Reading a minibinder's interface with a JAB domain protein

The starting design is a 75-residue minibinder that lays two helices and an N-terminal loop against a JAB domain-containing protein from Bacteroidota.

Target sequence: MMVVKRDKYIIHVSDEILSILDKYKQKNYQNESGGIILGSVYEDNNIYLSKLSEPNASDKSSRYSFERDKKTAQMIVNSEFYKSDGKVIYLGEWHTHPESNPSPSFTDIKMIKKQYKNNKINEDFLILLVQGIEKLYIGIYNDNQLIDK

Starting binder: QEPGYRNINERNKRIFEEQLAGDLEERAELLAELAEVGPDSERGRELREELAMLDEMYAIAFLAYQKTLENMANE

Modelled complex:
């Protein structure tokens, strides 16, 4: 279990999520991997990240980009919502970078801003995870800001 | 729901209603195109695959919607 604080939020990253991120660590010559983040929000701004979707055949990727299939992702979100009796919801996006200590690119910021606009009805934030070789970037997008400290 | 769990049933209801309505709109557009190009054309076969996926999406969204209504009724 990894726990980090970002602004007023306390983000809990499960060992299952950490294991999946480790599985997909990107070597320099490989395409990016990625998907969506699912989890639950509790009182006092405690966010529990519980599941990642994994790359599937409908996704598009290159060495410098990852685009998850919209319809497939929507079905996963709705299915997990149903199976959890409404406890598990869409919370953000994850992908990989080949460097040791990653930072989001301009493209990554545009992507999370777009998803924020499309999904603002759920929560007032989205989480961005970027898995590097040695470090994991954890940011929260809220109010046109990506907060990573 | 458990103490400390955040309940947003009214927001979820609206979200799923919008998804269901959007799916029905897209379905009508695909069916209109299918009628125009014919079911045996190459584009017609693609449209039938798209419709099958859309119907699956609708079914899952409908289940999530009904779960939301059930949760609201149990509050």
């Amino acid at each position: 279990m990894m726990v980090v604080k970002r602004d007023k939020y306390i983000i809990h990253v499960s060992d299952e999520i950490l294991s999946i991120l480790d599985k997909y660590k990107q070597k320099n010559y490989q395409n990016e991997s990625g998907g969506i983040i699912l989890g639950s929000v509790y009182e006092d701004n405690n966010i529990y990240l519980s599941k990642l979707s994994e790359p599937n055949a409908s996704d598009k990727s290159s060495r410098y980009s990852f685009e998850r299939d919209k319809k497939t992702a929507q079905m996963i979100v709705n299915s997990e919502f149903y199976k959890s009796d409404g406890k598990v919801i869409y919370l953000g996006e994850w992908h990989t970078h080949p460097e040791s200590n990653p930072s989001p690119s301009f493209t990554d910021i545009k992507m999370i801003k777009k998803q924020y606009k499309n999904n603002k009805i759920n929560e007032d934030f989205l989480i961005l995870l970027v898995q590097g070789i040695e470090k994991l970037y954890i940011g929260i997008y809220n109010d046109n800001q990506l907060i990573d400290k | 729901q458990e103490p400390g769990y955040r309940n947003i049933n009214e927001r979820n209801k609206r979200i799923f209603e919008e998804q269901l309505a959007g799916d029905l709109e897209e379905r009508a557009e695909l069916l209109a195109e299918l009628a125009e190009v014919g079911p045996d054309s190459e584009r017609g076969r693609e449209l039938r695959e798209e419709l099958a996926m859309l119907d699956e999406m609708y079914a899952i969204a409908f289940l999530a919607y009904q779960k939301t209504l059930e949760n609201m009724a149990n509050e």

The binder's helices cover a helical stretch of the target from Lys71 to Tyr82, while its loop forms backbone hydrogen bonds with target Val41 and Glu43. Every structure and binding outcome here comes from computation rather than experiment. Each variant is made from the current lead, initially the starting design, and compared with it.

Q: Is Met57Ala predicted to improve on the current lead?

A: No, the two are roughly equal. Met57, in the binder's second helix, packs against target Lys71 and Met75, and alanine still reaches both. The long side chain seems dispensable, but the lead stays unchanged.

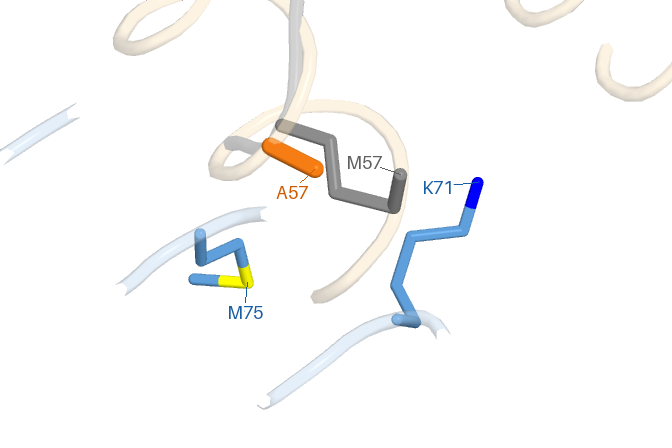
Met57Ala beside target Lys71 and Met75, with the old side chain gray, the new one orange and target residues blue. Throughout, dashed lines are the polar contacts of just the one model drawn; only those that persist from model to model count as bonds in the text.

Q: What does Met53Ile do to predicted binding?

A: It leaves it about the same. One turn earlier in that helix, Met53 also rests on target Lys71 and Met75. The shorter, branched isoleucine only grazes them, suggesting that close packing here contributes little.

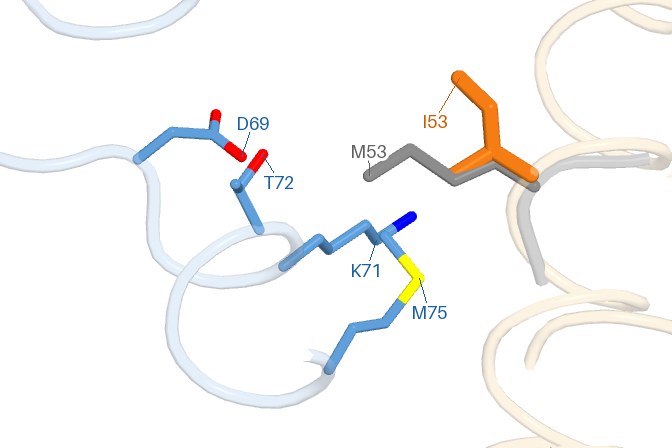
Met53Ile with target Asp69, Lys71, Thr72 and Met75.

Q: Should we expect Ala61Met to boost binding?

A: No, expect a steep decline. Ala61, in the second helix, only brushes target Asn78, and with methionine the binder has no reliable modelled pose. There may be too little room for a long side chain.

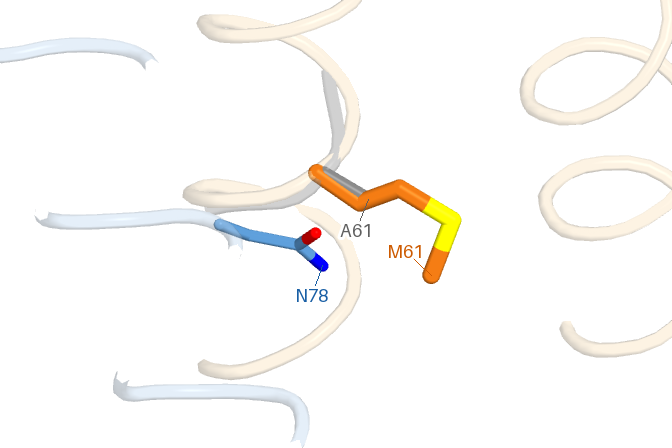
Ala61Met near target Asn78.

Q: Does Ile60Val help predicted binding, or is it a liability?

A: Neither; it is about neutral. Valine keeps this second-helix position packed against target Met75, Asn78 and Ser79. Elsewhere, binder Ile15 picks up target Lys120, while binder Tyr5 loses its packing on target Tyr42. Either branched hydrophobic residue appears to serve, and the lead keeps isoleucine.

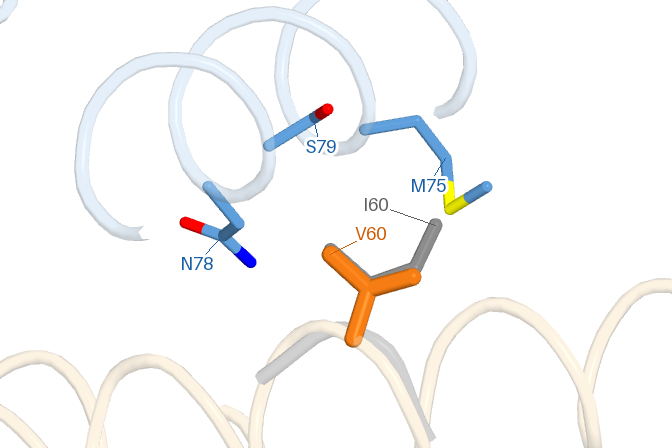
Ile60Val against target Met75, Asn78 and Ser79.

Q: After Thr68Ile, how does the binder compare with the current lead?

A: It is predicted to bind far worse. Thr68, late in the second helix, hardly meets target Phe81, whereas isoleucine packs against it. Hydrogen bonds appear elsewhere, but binder Ile60 loses target Met75 and Ser79, and binder Arg11 stops packing on target Ile121. The new contact may come at the price of unseating the helix.

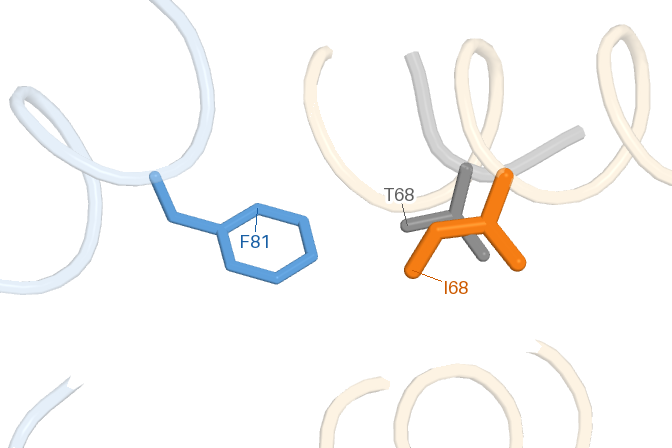
Thr68Ile beside target Phe81.

Q: Is Lys67His a predicted improvement on the current lead?

A: No, it is a large step backward. From the second helix, Lys67 packs against target Tyr82 and Asp85 and forms a salt bridge with the aspartate. The histidine variant cannot be placed with confidence. Shorter and mostly uncharged, histidine probably replaces neither lysine's reach nor its charge.

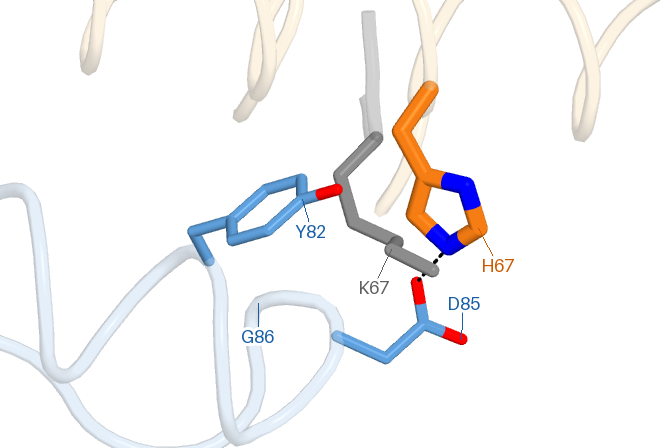
Lys67His with target Tyr82, Asp85 and Gly86.

Q: What consequence does Arg6Asn have for binding?

A: Predicted binding becomes weaker. Arg6, in the binder's loop, packs on target Val41, hydrogen bonds with it backbone to backbone, and forms a salt bridge with target Glu123. Asparagine holds no lasting contact. Since even the backbone bond goes, the arginine side chain may help keep the loop in place.

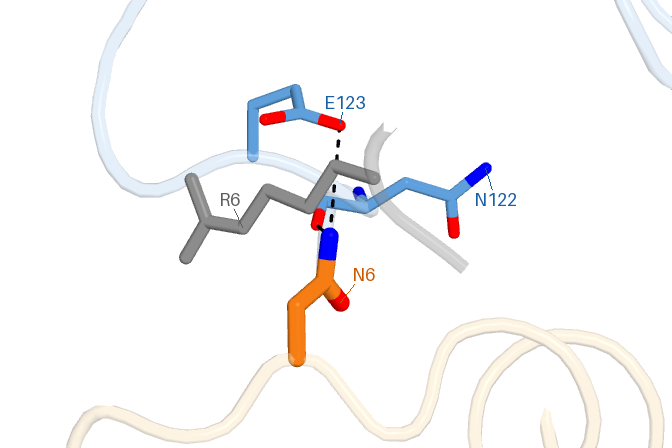
Arg6Asn near target Asn122 and Glu123, with the old binder laid onto the new pose.

Q: Should we expect stronger binding from Phe16Gly?

A: No, expect a large drop. Phe16, in the first helix, packs against target Phe81, and glycine makes no stable contact. Binder Tyr5 and Ile8 gain contacts elsewhere without making up the difference. Losing the aromatic pairing is a likely cause, and glycine's flexibility may also loosen the helix.

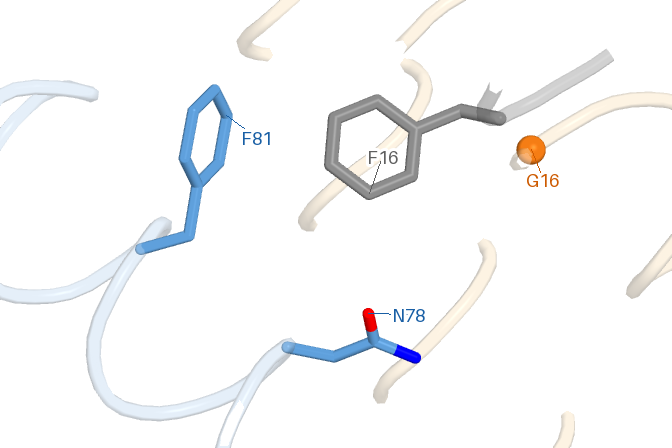
Phe16Gly with target Asn78 and Phe81.

Q: Is Asn71Glu predicted to be an asset or a liability?

A: A serious liability. Binder Asn71, near the end of the second helix, hydrogen bonds to the backbone of target Asp85, and glutamate loses that hold. Its carboxylate cannot donate a hydrogen bond as the amide can, and it may also be repelled by the aspartate.

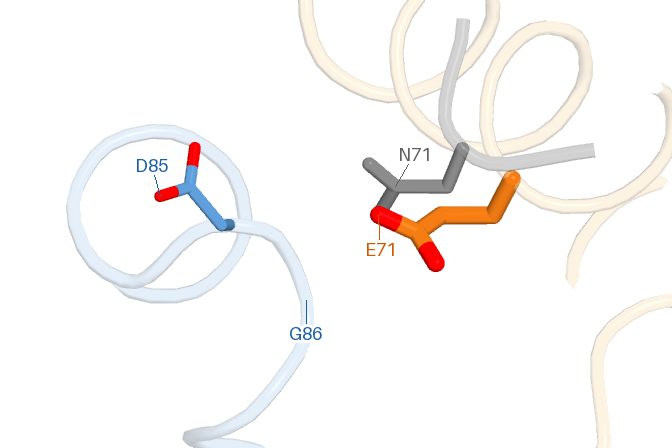
Asn71Glu near target Asp85 and Gly86.

Q: With Glu2Asp, how does predicted binding compare with the current lead's?

A: It is comparable. Near the tip of the binder's loop, aspartate preserves glutamate's salt bridge to target Lys87 and adds packing and a hydrogen bond with target Tyr42. Either acid seems adequate, and the extra contacts bring no clear gain, so Glu2 stays.

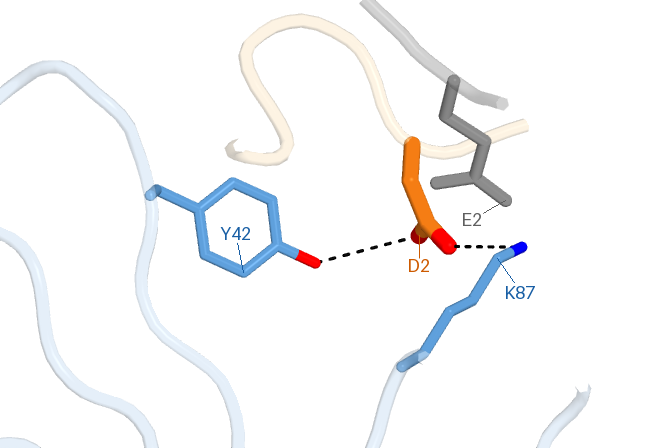
Glu2Asp with target Tyr42 and Lys87.

Q: Is Gln19Lys expected to outdo the current lead?

A: No, it falls far behind. Gln19, in the first helix, packs against target Gln74 and hydrogen bonds to target Asn78. With lysine, the modelled pose becomes uncertain. A neutral amide, able both to donate and to accept hydrogen bonds, probably suits these amide neighbours better than a positive charge.

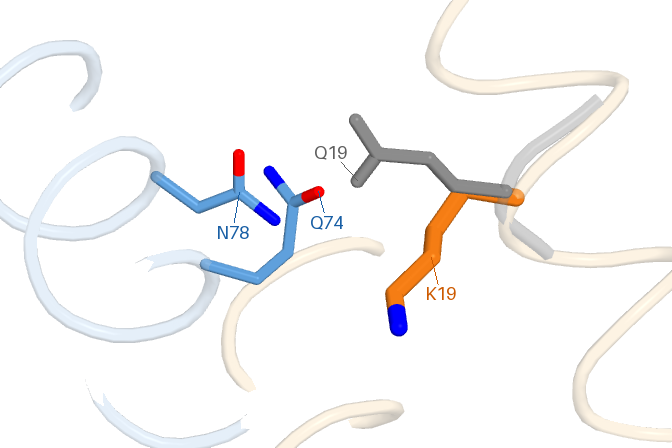
Gln19Lys near target Gln74 and Asn78, with the variant laid onto the earlier design's pose.

Q: What effect does Ala64Leu have on predicted binding?

A: It becomes much weaker. Ala64 sits in the second helix directly against target Phe81, and leucine leaves no convincing docked arrangement. A methyl group may be all that fits where the helices come this close.

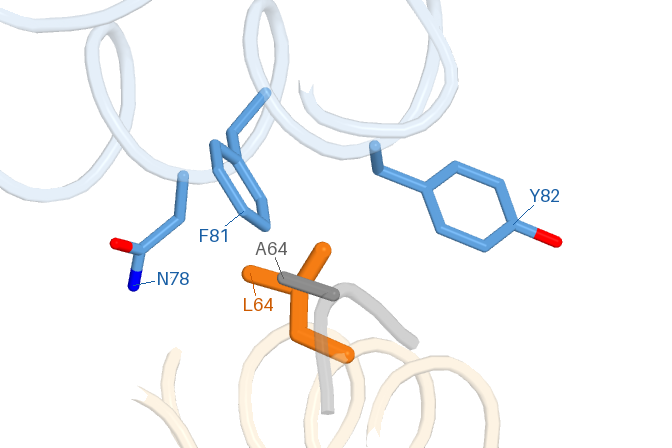
Ala64Leu among target Asn78, Phe81 and Tyr82.

Q: Should we expect a boost from Asn71Tyr?

A: No, expect a decline, though a milder one than with glutamate. Tyrosine only skims target Asp85 and loses asparagine's hydrogen bond to its backbone, while binder Tyr5 and Ile8 gain contacts elsewhere. Both replacements give up that bond, suggesting that a compact hydrogen-bond donor suits this position.

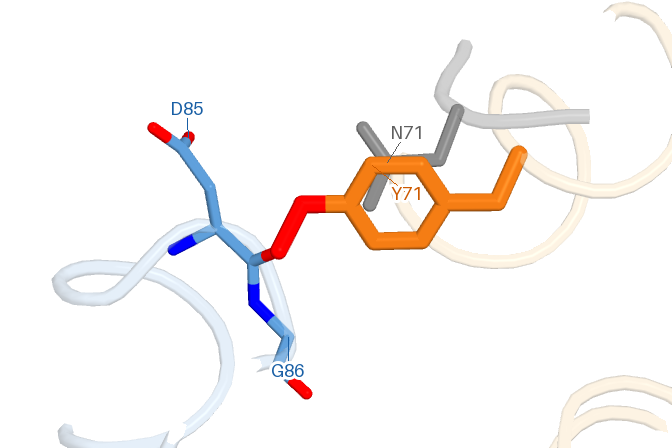
Asn71Tyr near target Asp85 and Gly86.

Q: Does Phe16Trp improve predicted binding or harm it?

A: It does considerable harm. Phenylalanine packs on target Phe81, but the larger tryptophan yields no dependable pose. Together with the glycine result, this suggests a site that needs filling yet has little room to spare.

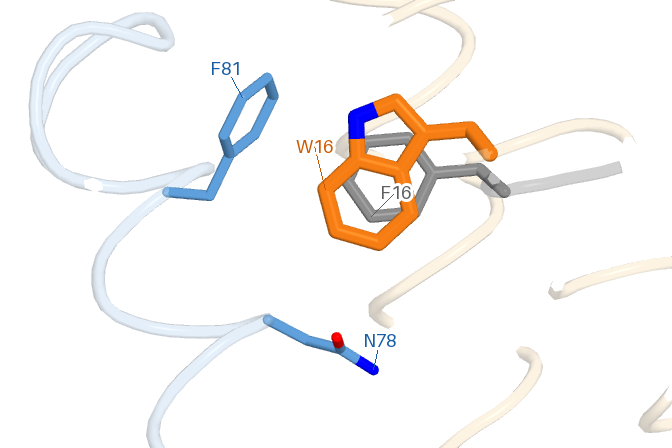
Phe16Trp with target Asn78 and Phe81.

Q: Following Asp23Asn, how does the binder measure up to the current lead?

A: It is predicted to bind better and becomes the new lead. Neither side chain at this first-helix position keeps contact with the target, although binder Glu2 gains a hydrogen bond to target Tyr42 some distance away. The substitution removes a negative charge, but the contacts do not explain the improvement.

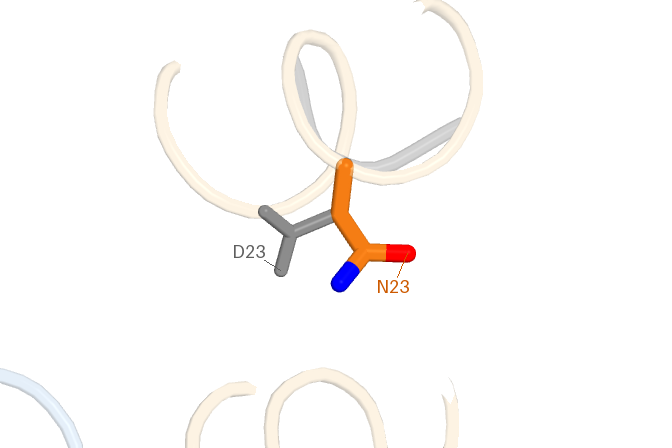
Asp23Asn, with no target residue close enough to be drawn.

Q: Is Ile8Thr predicted to improve on the current lead?

A: Yes, and it is carried forward along with Asp23Asn. Ile8, in the binder's loop, lightly touches target Glu123, and threonine lightly touches both that residue and Asn122. Binder Arg11 gains a salt bridge to target Asp124, while the Glu2 hydrogen bond to target Tyr42 disappears. A smaller, polar side chain may sit more comfortably beside this acidic target loop and let the arginine reach its partner.

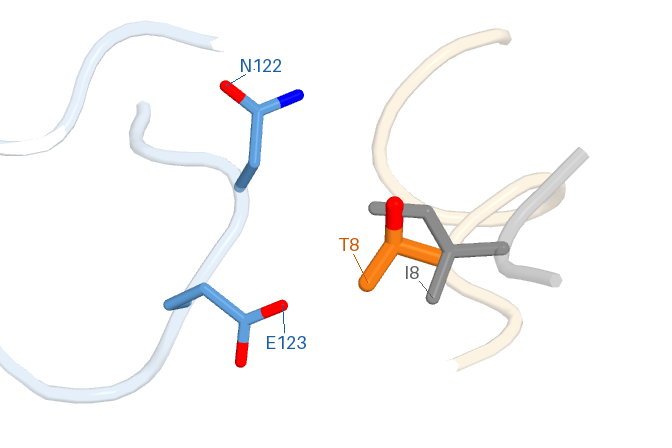
Ile8Thr beside target Asn122 and Glu123.

The best design overall is Ile8Thr/Asp23Asn, which has a confidently modelled interface and is predicted to bind far better than the starting design.

Final binder: QEPGYRNTNERNKRIFEEQLAGNLEERAELLAELAEVGPDSERGRELREELAMLDEMYAIAFLAYQKTLENMANE

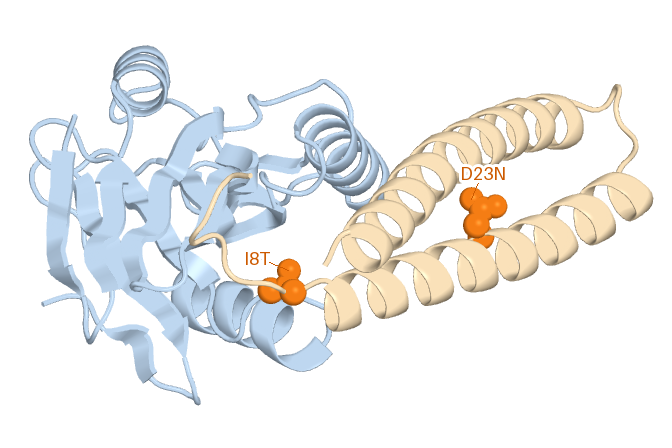
The whole final complex, with the target pale blue, the binder pale orange and the side chains that differ from the start as orange spheres.

So what does this target want? The predictions favor a close fit around its Asn78 and Phe81. On the binder, that means phenylalanine at position 16, alanine at 61 and 64, and threonine over isoleucine at 68. Extra bulk at any of these is heavily penalized, as is stripping position 16 down to glycine. Packing against target Met75 is more forgiving, with binder positions 53, 57 and 60 each tolerating a shorter hydrophobic residue when changed singly.

Around that centre, the predictions favor specific polar partners: binder Gln19 for target Gln74 and Asn78, Lys67 for the charge of target Asp85, and Asn71 for that aspartate's backbone. Binder Arg6 ties the loop to target Val41 and Glu123, and Arg11 pairs with target Asp124 in the final model. Replacements that lose these polar contacts are best avoided, while either acid serves at binder position 2. Finally, the predictions favor neutral polar residues, threonine at 8 and asparagine at 23, at positions that themselves touch the target little or not at all.